Interviewer: The target is a DivIVA domain-containing protein from Nocardioides faecalis.

Target sequence: MPMSHAVSEMIQSARFTPVRFRHGYDMGEVDDLLDRVSREAAQGGAVRPLIEGRRFTQVRFREGYEMAEVDDLLARVVELADS

Starting antibody Fv: VH: QVQLVQSGAEVKKPGSSVKVSCKASGGILSYLQISWVRQAPGQGLEWMGWILPLFGKTNYAQKFQGRVIITADESSNTAYMELNSLKSEDTAVYYCAKPANIYGVSPSGRAVAGLGIWGQGTMVTVSS VL: DIVLTQTPLSLPVSLGDQASISCRSSQSLLHSNGKTYLHWYLQKPGQSPKLLIYKVSNRLSGVPDRFSGSGSGTDFTLKISRVEAEDLGVYFCSQEGYGPRSTFGAGTKLELK

Predicted starting complex, target first:
Amino acid sequence: MPMSHAVSEMIQSARFTPVRFRHGYDMGEVDDLLDRVSREAAQGGAVRPLIEGRRFTQVRFREGYEMAEVDDLLARVVELADS
Amino acid sequence: QVQLVQSGAEVKKPGSSVKVSCKASGGILSYLQISWVRQAPGQGLEWMGWILPLFGKTNYAQKFQGRVIITADESSNTAYMELNSLKSEDTAVYYCAKPANIYGVSPSGRAVAGLGIWGQGTMVTVSS
Amino acid sequence: DIVLTQTPLSLPVSLGDQASISCRSSQSLLHSNGKTYLHWYLQKPGQSPKLLIYKVSNRLSGVPDRFSGSGSGTDFTLKISRVEAEDLGVYFCSQEGYGPRSTFGAGTKLELK
Repeated sequence: MPMSHAVSEMIQSARFTPVRFRHGYDMGEVDDLLDRVSREAAQGGAVRPLIEGRRFTQVRFREGYEMAEVDDLLARVVELADS
Repeated sequence: QVQLVQSGAEVKKPGSSVKVSCKASGGILSYLQISWVRQAPGQGLEWMGWILPLFGKTNYAQKFQGRVIITADESSNTAYMELNSLKSEDTAVYYCAKPANIYGVSPSGRAVAGLGIWGQGTMVTVSS
Repeated sequence: DIVLTQTPLSLPVSLGDQASISCRSSQSLLHSNGKTYLHWYLQKPGQSPKLLIYKVSNRLSGVPDRFSGSGSGTDFTLKISRVEAEDLGVYFCSQEGYGPRSTFGAGTKLELK
């Protein structure tokens, strides 16, 4: 499996636990980043620059994504893409 | 393209267990979400659960909680669905499936695009 | 769990007819991220289900443009503008969003009169 395909499969399979009444990442921002990363990977581009230093708006009074799960996915994406 | 190939048909007695395999080819199972869906003869589709092997995460339909165990074996690139305490109403075709990969064509691009790749199905018959 | 109610359960047609299949959800499928994870599948006799439409209205690659999906909130529709023989079978809607659990509608059998 090409590395670009593997990154895309990992992102396409991802599911995050929704959280409320504690901080989570803004769902739209996470989804938008993952779409950009998936597209960049499919085109053979570098994904680390898209992910490094990225900060998401944290939300509490509406559903967000569990932050640890998002962080873990992004770390694994960078690790796979750099290998 | 990922392909999912399932184990062969099984005939089981009530009270026993069945373990259906789903081998992935053209992809690395650990990076995939694998869902299990069954279909009783002449009936509709019934979602059973899914596994995310990379994160060690499973989720089961309430109806099957306590009876179903979904696992993955990275070394054989194979997912498994085990259903315990079988009853005659568990007679069905059991499918494994994975989300469609839709990179570059969807505003989202996320894997929650529906189940795009399905195994061929495994008939499990439970009869006395 | 979210219940999806499909109507009709059986839809007899002649080739060339328009067909319209409804899927109604017991609660809104609009997620807080602004997306709706409502999908449509076709299962032909003796085959595994095949994904046709994802996220309400997006055709999977290779699906003919005579298939279109629409809807929002709780009400969704699959339309086939001109039914062909290869379109016969059972159609299922599903919701497979961010939540932990997915569900399917009971199915709509598209069959010849």

Designer: All structures and binding effects here are predicted rather than measured, and may be mistaken.

Interviewer: Numbering each chain sequentially, with H: for heavy, L: for light and no prefix for the target, we start with L:Pro100Gly in CDR-L3. The proline has no lasting target contact. What happens?

Designer: Predicted affinity increases, and this becomes the working design. The glycine makes no steady contact either, but H:Val112 now rests against Arg15. A more flexible loop may let its neighbours settle, though that is an inference.

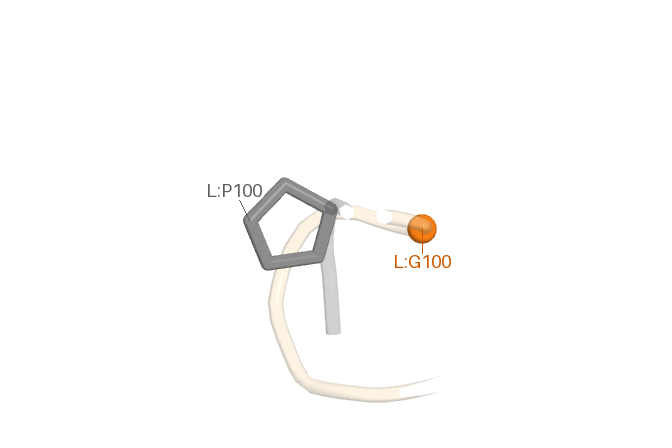
L:Pro100Gly, with no target residue near enough to draw; close-ups show old side chains in gray, new ones in orange and target residues in blue. Dashes in these pictures mark polar contacts in a single prediction; the text follows the consensus of the predictions, so the two can differ.

Interviewer: What about H:Leu32Tyr in CDR-H1, where the leucine lies against Glu9?

Designer: It is predicted to bind much more weakly, so leucine stays. Tyrosine still touches Glu9, and H:Gln33 gains a hydrogen bond to Arg15, but L:Asn33 loses contact with Met27. The bulkier ring may shift how the antibody sits.

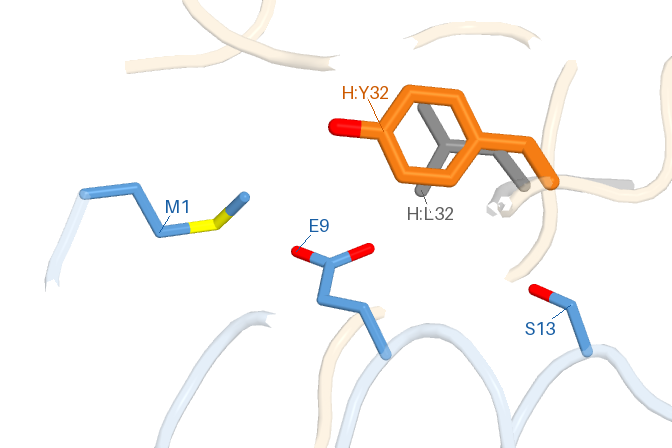
H:Leu32Tyr with target Met1, Glu9 and Ser13.

Interviewer: In CDR-H2, H:Phe55 touches Asp72 and Leu73. How does H:Phe55Trp fare?

Designer: It ranks about the same, and we keep phenylalanine. Tryptophan hydrogen-bonds to Ser13 and contacts Ala14, Leu73 and Arg76, while H:Tyr31 and H:Gln33 lose backbone hydrogen bonds to Ser13. The gains and losses seem to cancel.

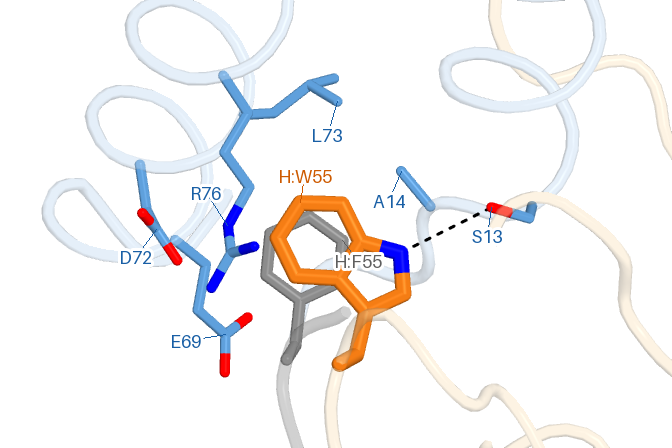
H:Phe55Trp with target Ser13, Ala14, Glu69, Asp72, Leu73 and Arg76.

Interviewer: In the same loop, H:Leu52Tyr replaces a leucine that sits against Ser13.

Designer: That is predicted to improve binding, and it joins the working design. Tyrosine covers both Ser13 and Ala14 and hydrogen-bonds to the Met10 backbone. Its flat ring probably fits this helix end better than a branched side chain does.

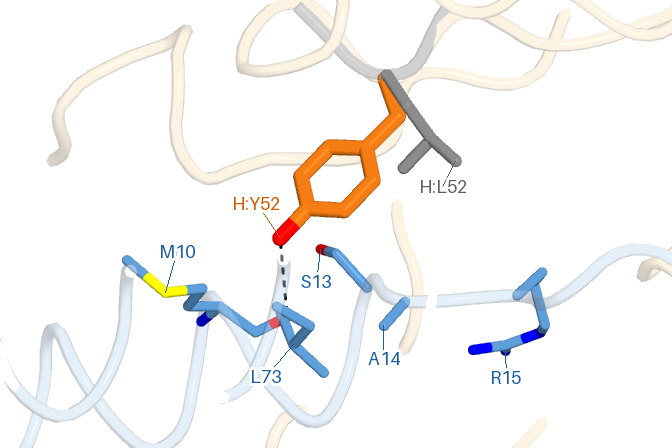
H:Leu52Tyr with target Met10, Ser13, Ala14, Arg15 and Leu73.

Interviewer: H:Arg110 in CDR-H3 forms a salt bridge with Asp31, touches Leu34 and hydrogen-bonds to the backbone of Ile11 and Ala14. It also lies near the like-charged Arg15. What does H:Arg110Gly do?

Designer: Predicted affinity decreases, so arginine stays. Glycine only grazes Asp31 and Asp35. L:Lys35 picks up a salt bridge to Asp31, but neither that nor relief from Arg15 appears to make up for the arginine's reach and charge.

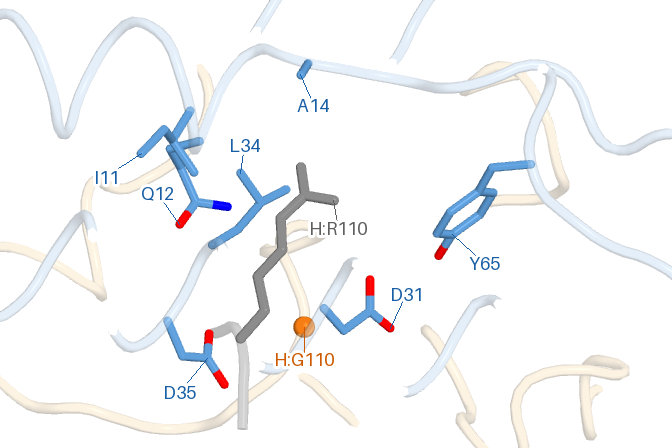
H:Arg110Gly with target Ile11, Ala14, Asp31, Leu34 and Asp35.

Interviewer: H:Gln33Asn shortens a CDR-H1 residue that nestles against Ser13 and hydrogen-bonds with it, partly through the backbone.

Designer: This design ranks higher and becomes the working design. Asparagine keeps the same contacts. Elsewhere, H:Asn101 and the H:Ile102 backbone gain hydrogen bonds to Gln12, while H:Phe55 loses Arg76. Perhaps the shorter amide lets CDR-H3 sit closer.

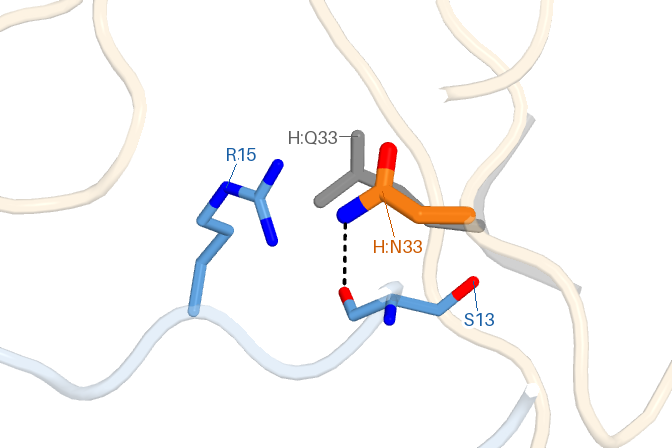
H:Gln33Asn with target Ser13 and Arg15.

Interviewer: And H:Phe55Tyr, adding a hydroxyl to the ring that contacts Asp72 and Leu73?

Designer: The edit is predicted to impair binding and is dropped. Tyrosine keeps Leu73 and hydrogen-bonds to the Glu69 backbone, but leaves Asp72. Shielding a hydroxyl from water has a cost, which the new bond may not repay.

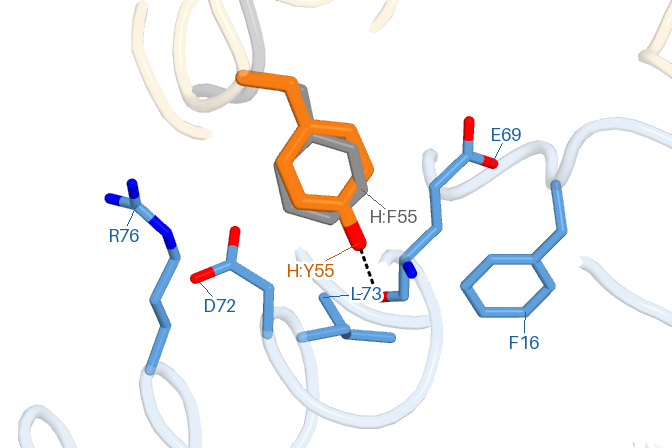
H:Phe55Tyr with target Phe16, Glu69, Asp72, Leu73 and Arg76.

Interviewer: H:Ser106 in CDR-H3 just brushes Asp35 and Arg39. What comes of H:Ser106His?

Designer: The ranking is essentially unchanged, so serine remains. Histidine only skims Arg39, suggesting that this position is too peripheral for the swap to matter.

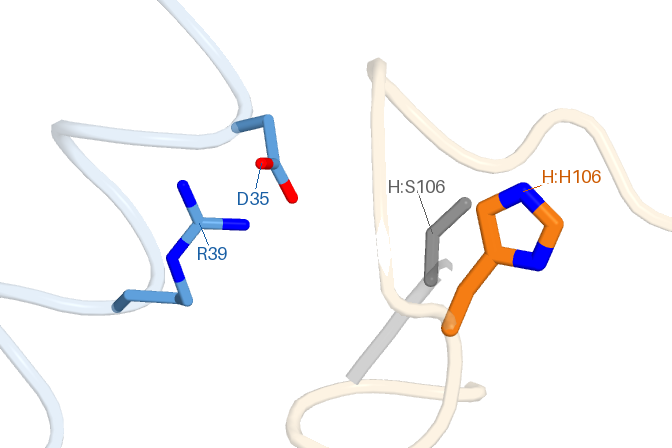
H:Ser106His with target Asp35 and Arg39.

Interviewer: Now H:Tyr31Leu and H:Ala111Arg come together. The tyrosine touches Ala6, Met10 and Leu80, with a backbone hydrogen bond to Ser13. The alanine, in CDR-H3, touches Gln12.

Designer: The pair is predicted to bind more tightly, and both enter the working design. Leucine retains Ala6 and the Ser13 bond. Arginine lies along Ile11 and Leu34 and forms salt bridges with Asp31 and Asp35, and H:Arg110 also pairs with Asp35. Some hydrogen bonds to Gln12 are traded for one from the H:Ala100 backbone. Positive charge plausibly suits this acidic helix, but neither edit appears alone, so the credit can't be assigned.

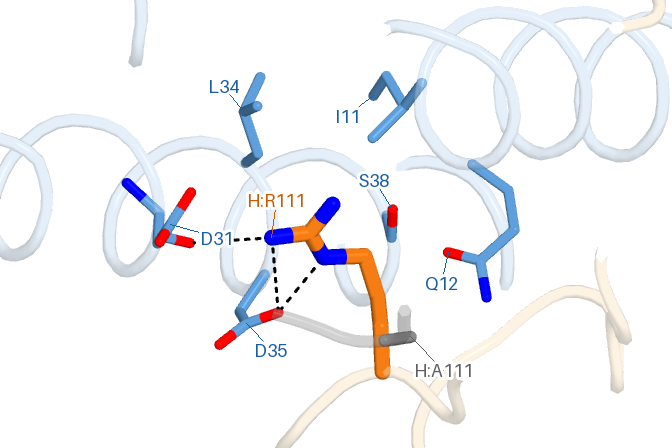
H:Ala111Arg with target Ile11, Gln12, Asp31, Leu34, Asp35 and Ser38.

Interviewer: Next is H:Gly109Trp with L:Asn33Lys. The glycine's backbone hydrogen-bonds to Arg39, while the CDR-L1 asparagine touches Met27 and hydrogen-bonds to Asp31.

Designer: Predicted affinity decreases sharply, and neither is kept. Tryptophan lies against Asp35, Ser38 and Arg39 without the backbone bond, and lysine moves to Gly28 and Glu29. The light chain finds new polar contacts, but L:Ser32 loses Glu63 and H:Arg110 loses its Asp35 salt bridge. Either edit could be displacing the loops.

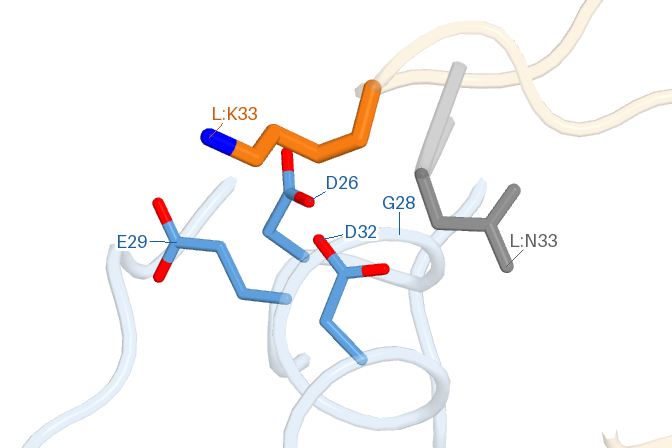
L:Asn33Lys, with the old binder laid onto the new pose, beside target Asp26, Gly28, Glu29 and Asp32.

Interviewer: H:Leu54 in CDR-H2 sits against Met10 and Arg76, and its backbone hydrogen-bonds to Arg76. How about H:Leu54Pro?

Designer: It ranks lower, so leucine stays. Proline keeps Met10 and the backbone bond, but no longer packs against Arg76. Bonds from other residues to Gln12, Ser13 and Asp35 also disappear. The short, rigid ring probably fills the space less well and alters the loop's seating.

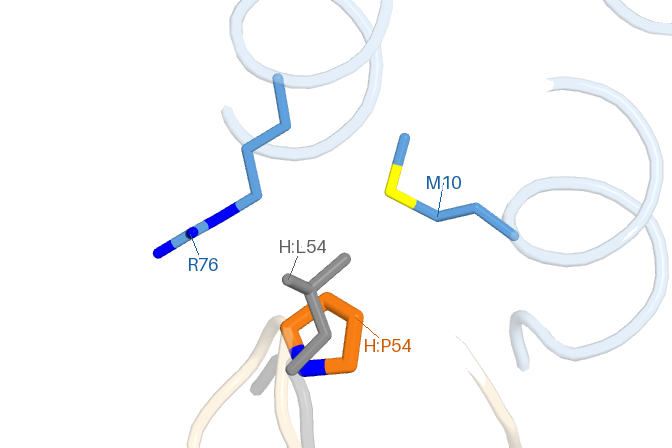
H:Leu54Pro with target Met10 and Arg76.

Interviewer: Another design combines H:Asn33Leu with H:Phe55Tyr. The asparagine hydrogen-bonds to Ser13 and lies against it, and the phenylalanine now touches Leu73.

Designer: Together they are predicted to impair binding severely, and both are discarded. Leucine contacts Ser13 and Arg15 and keeps its own backbone bond, but its side chain cannot hydrogen-bond. Tyrosine touches Asp72 and bonds to the Leu73 backbone. That tyrosine ranked lower on its own earlier, and losing the amide may add to the cost.

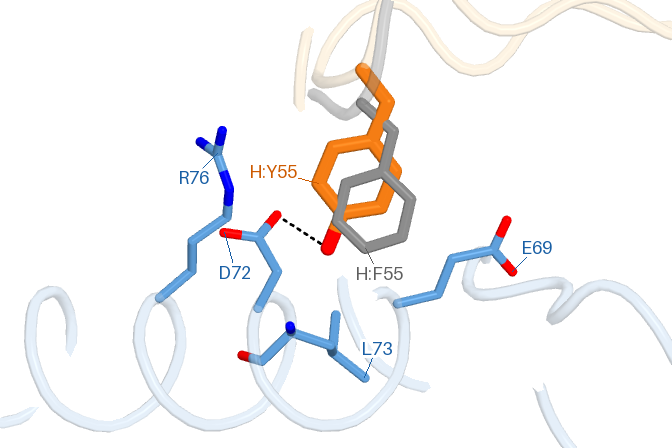
H:Phe55Tyr with target Glu69, Asp72, Leu73 and Arg76.

Interviewer: What about H:Leu54Tyr with H:Phe55Ala, changing the residue against Met10 and Arg76 and its neighbour on Leu73?

Designer: This design ranks far lower, leaving the working design as it is. Tyrosine preserves the leucine's contacts, but alanine leaves Leu73 and hardly reaches Arg76. H:Arg110 also loses its Asp35 salt bridge. Uncovering Leu73 is a plausible cause, though the paired edits prevent a firm answer.

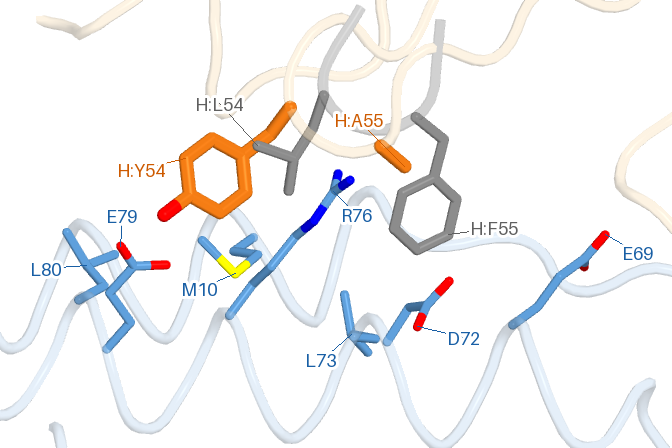
H:Leu54Tyr and H:Phe55Ala with target Met10, Glu69, Asp72, Leu73, Arg76, Glu79 and Leu80.

Interviewer: H:Tyr52 covers Ser13 and Ala14 and hydrogen-bonds to the Met10 backbone. What if H:Tyr52Phe removes its hydroxyl?

Designer: Predicted affinity holds about steady, and tyrosine is retained. Phenylalanine covers the same residues without the hydrogen bond, which suggests that the ring provides most of the benefit.

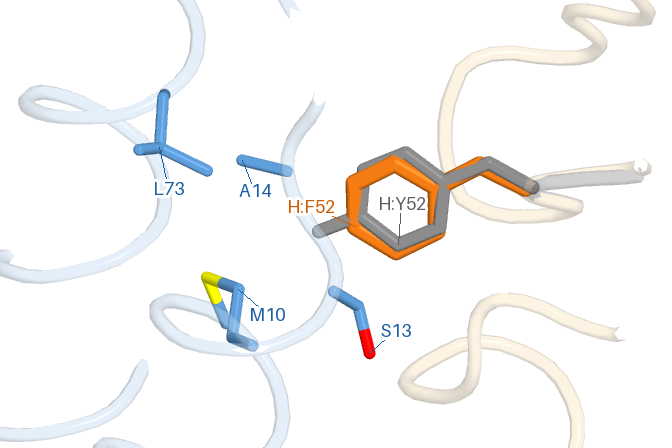
H:Tyr52Phe with target Met10, Ser13, Ala14 and Leu73.

Interviewer: And H:Tyr52Ile, which puts a branched side chain where that ring meets Met10, Ser13 and Ala14?

Designer: It is predicted to bind far more weakly and is set aside. Isoleucine touches Ala14 and Arg15, losing Ser13 and the Met10 bond, and the H:Arg110 salt bridge to Asp35 goes too. With leucine also ranking below tyrosine, aromatic shape seems to matter more than hydrophobicity alone.

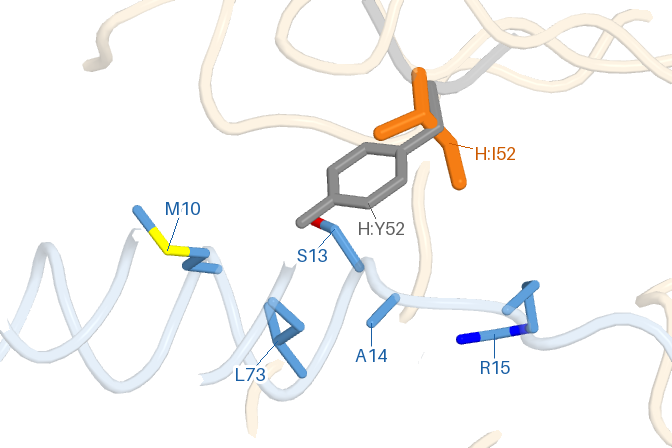
H:Tyr52Ile with target Met10, Ser13, Ala14, Arg15 and Leu73.

Interviewer: H:Asn101 in CDR-H3 hydrogen-bonds to Ser8 and Glu9 and fits against Glu9 and Gln12. What does H:Asn101Tyr do?

Designer: Predicted affinity decreases greatly, so asparagine stays. The modelled pose is too uncertain to assign the tyrosine any contacts. A large ring may not fit where the small amide bonds to the helix, but that is conjecture.

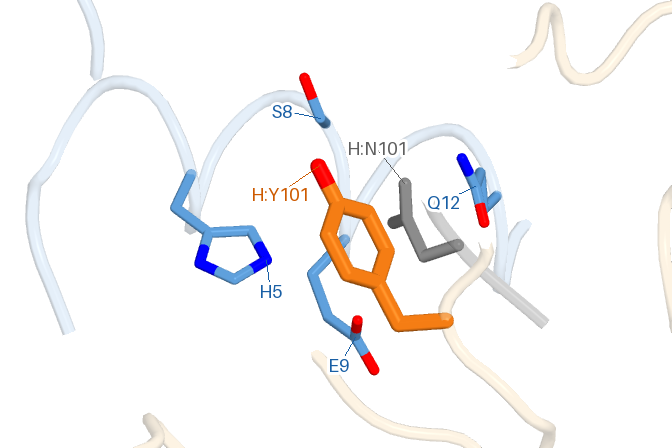
H:Asn101Tyr with target His5, Ser8, Glu9 and Gln12.

Interviewer: Which design is best overall?

Designer: The one carrying L:Pro100Gly, H:Leu52Tyr, H:Gln33Asn, H:Tyr31Leu and H:Ala111Arg. It ranks far higher than the starting antibody, and its interface is predicted with confidence.

Final sequence: VH: QVQLVQSGAEVKKPGSSVKVSCKASGGILSLLNISWVRQAPGQGLEWMGWIYPLFGKTNYAQKFQGRVIITADESSNTAYMELNSLKSEDTAVYYCAKPANIYGVSPSGRRVAGLGIWGQGTMVTVSS VL: DIVLTQTPLSLPVSLGDQASISCRSSQSLLHSNGKTYLHWYLQKPGQSPKLLIYKVSNRLSGVPDRFSGSGSGTDFTLKISRVEAEDLGVYFCSQEGYGGRSTFGAGTKLELK

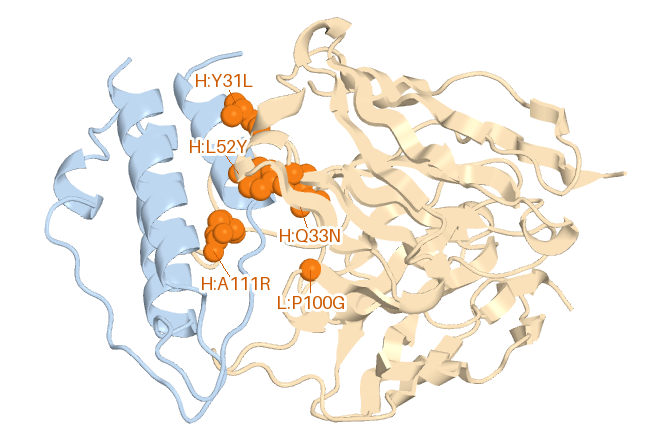
The whole final complex, with the target in pale blue, the binder in pale orange and side chains that differ from the start as orange spheres.

Interviewer: So what does this target want from a binder?

Designer: Along the target's Ser8 to Ala14, the predictions favor small amides at H:33 and H:101, leucine over tyrosine at H:32, and an aromatic ring at H:52, with the hydroxyl optional. Beside that stretch, they favor leucine at H:54 against Met10 and Arg76, and phenylalanine or tryptophan at H:55 over Leu73.

The acidic patch of Asp31, Asp32 and Asp35 appears to suit long, positive side chains at H:110 and H:111, although the H:111 arginine arrives only alongside H:Leu31. Glycine is favored over proline at L:100, probably indirectly. The modelled interface also includes salt bridges from H:Lys98 to Glu9, H:Lys57 to Glu69 and L:Glu96 to Arg15, which no edit tests.

The predictions argue against tyrosine at H:32, H:55 or H:101, isoleucine at H:52, proline at H:54 and glycine at H:110. Leucine at H:33, tyrosine at H:54, alanine at H:55, tryptophan at H:109 and lysine at L:33 are suspect, but appear only in pairs. Throughout, a new hydrogen bond counts for less than a side chain whose shape fits and leaves the surrounding contacts in place.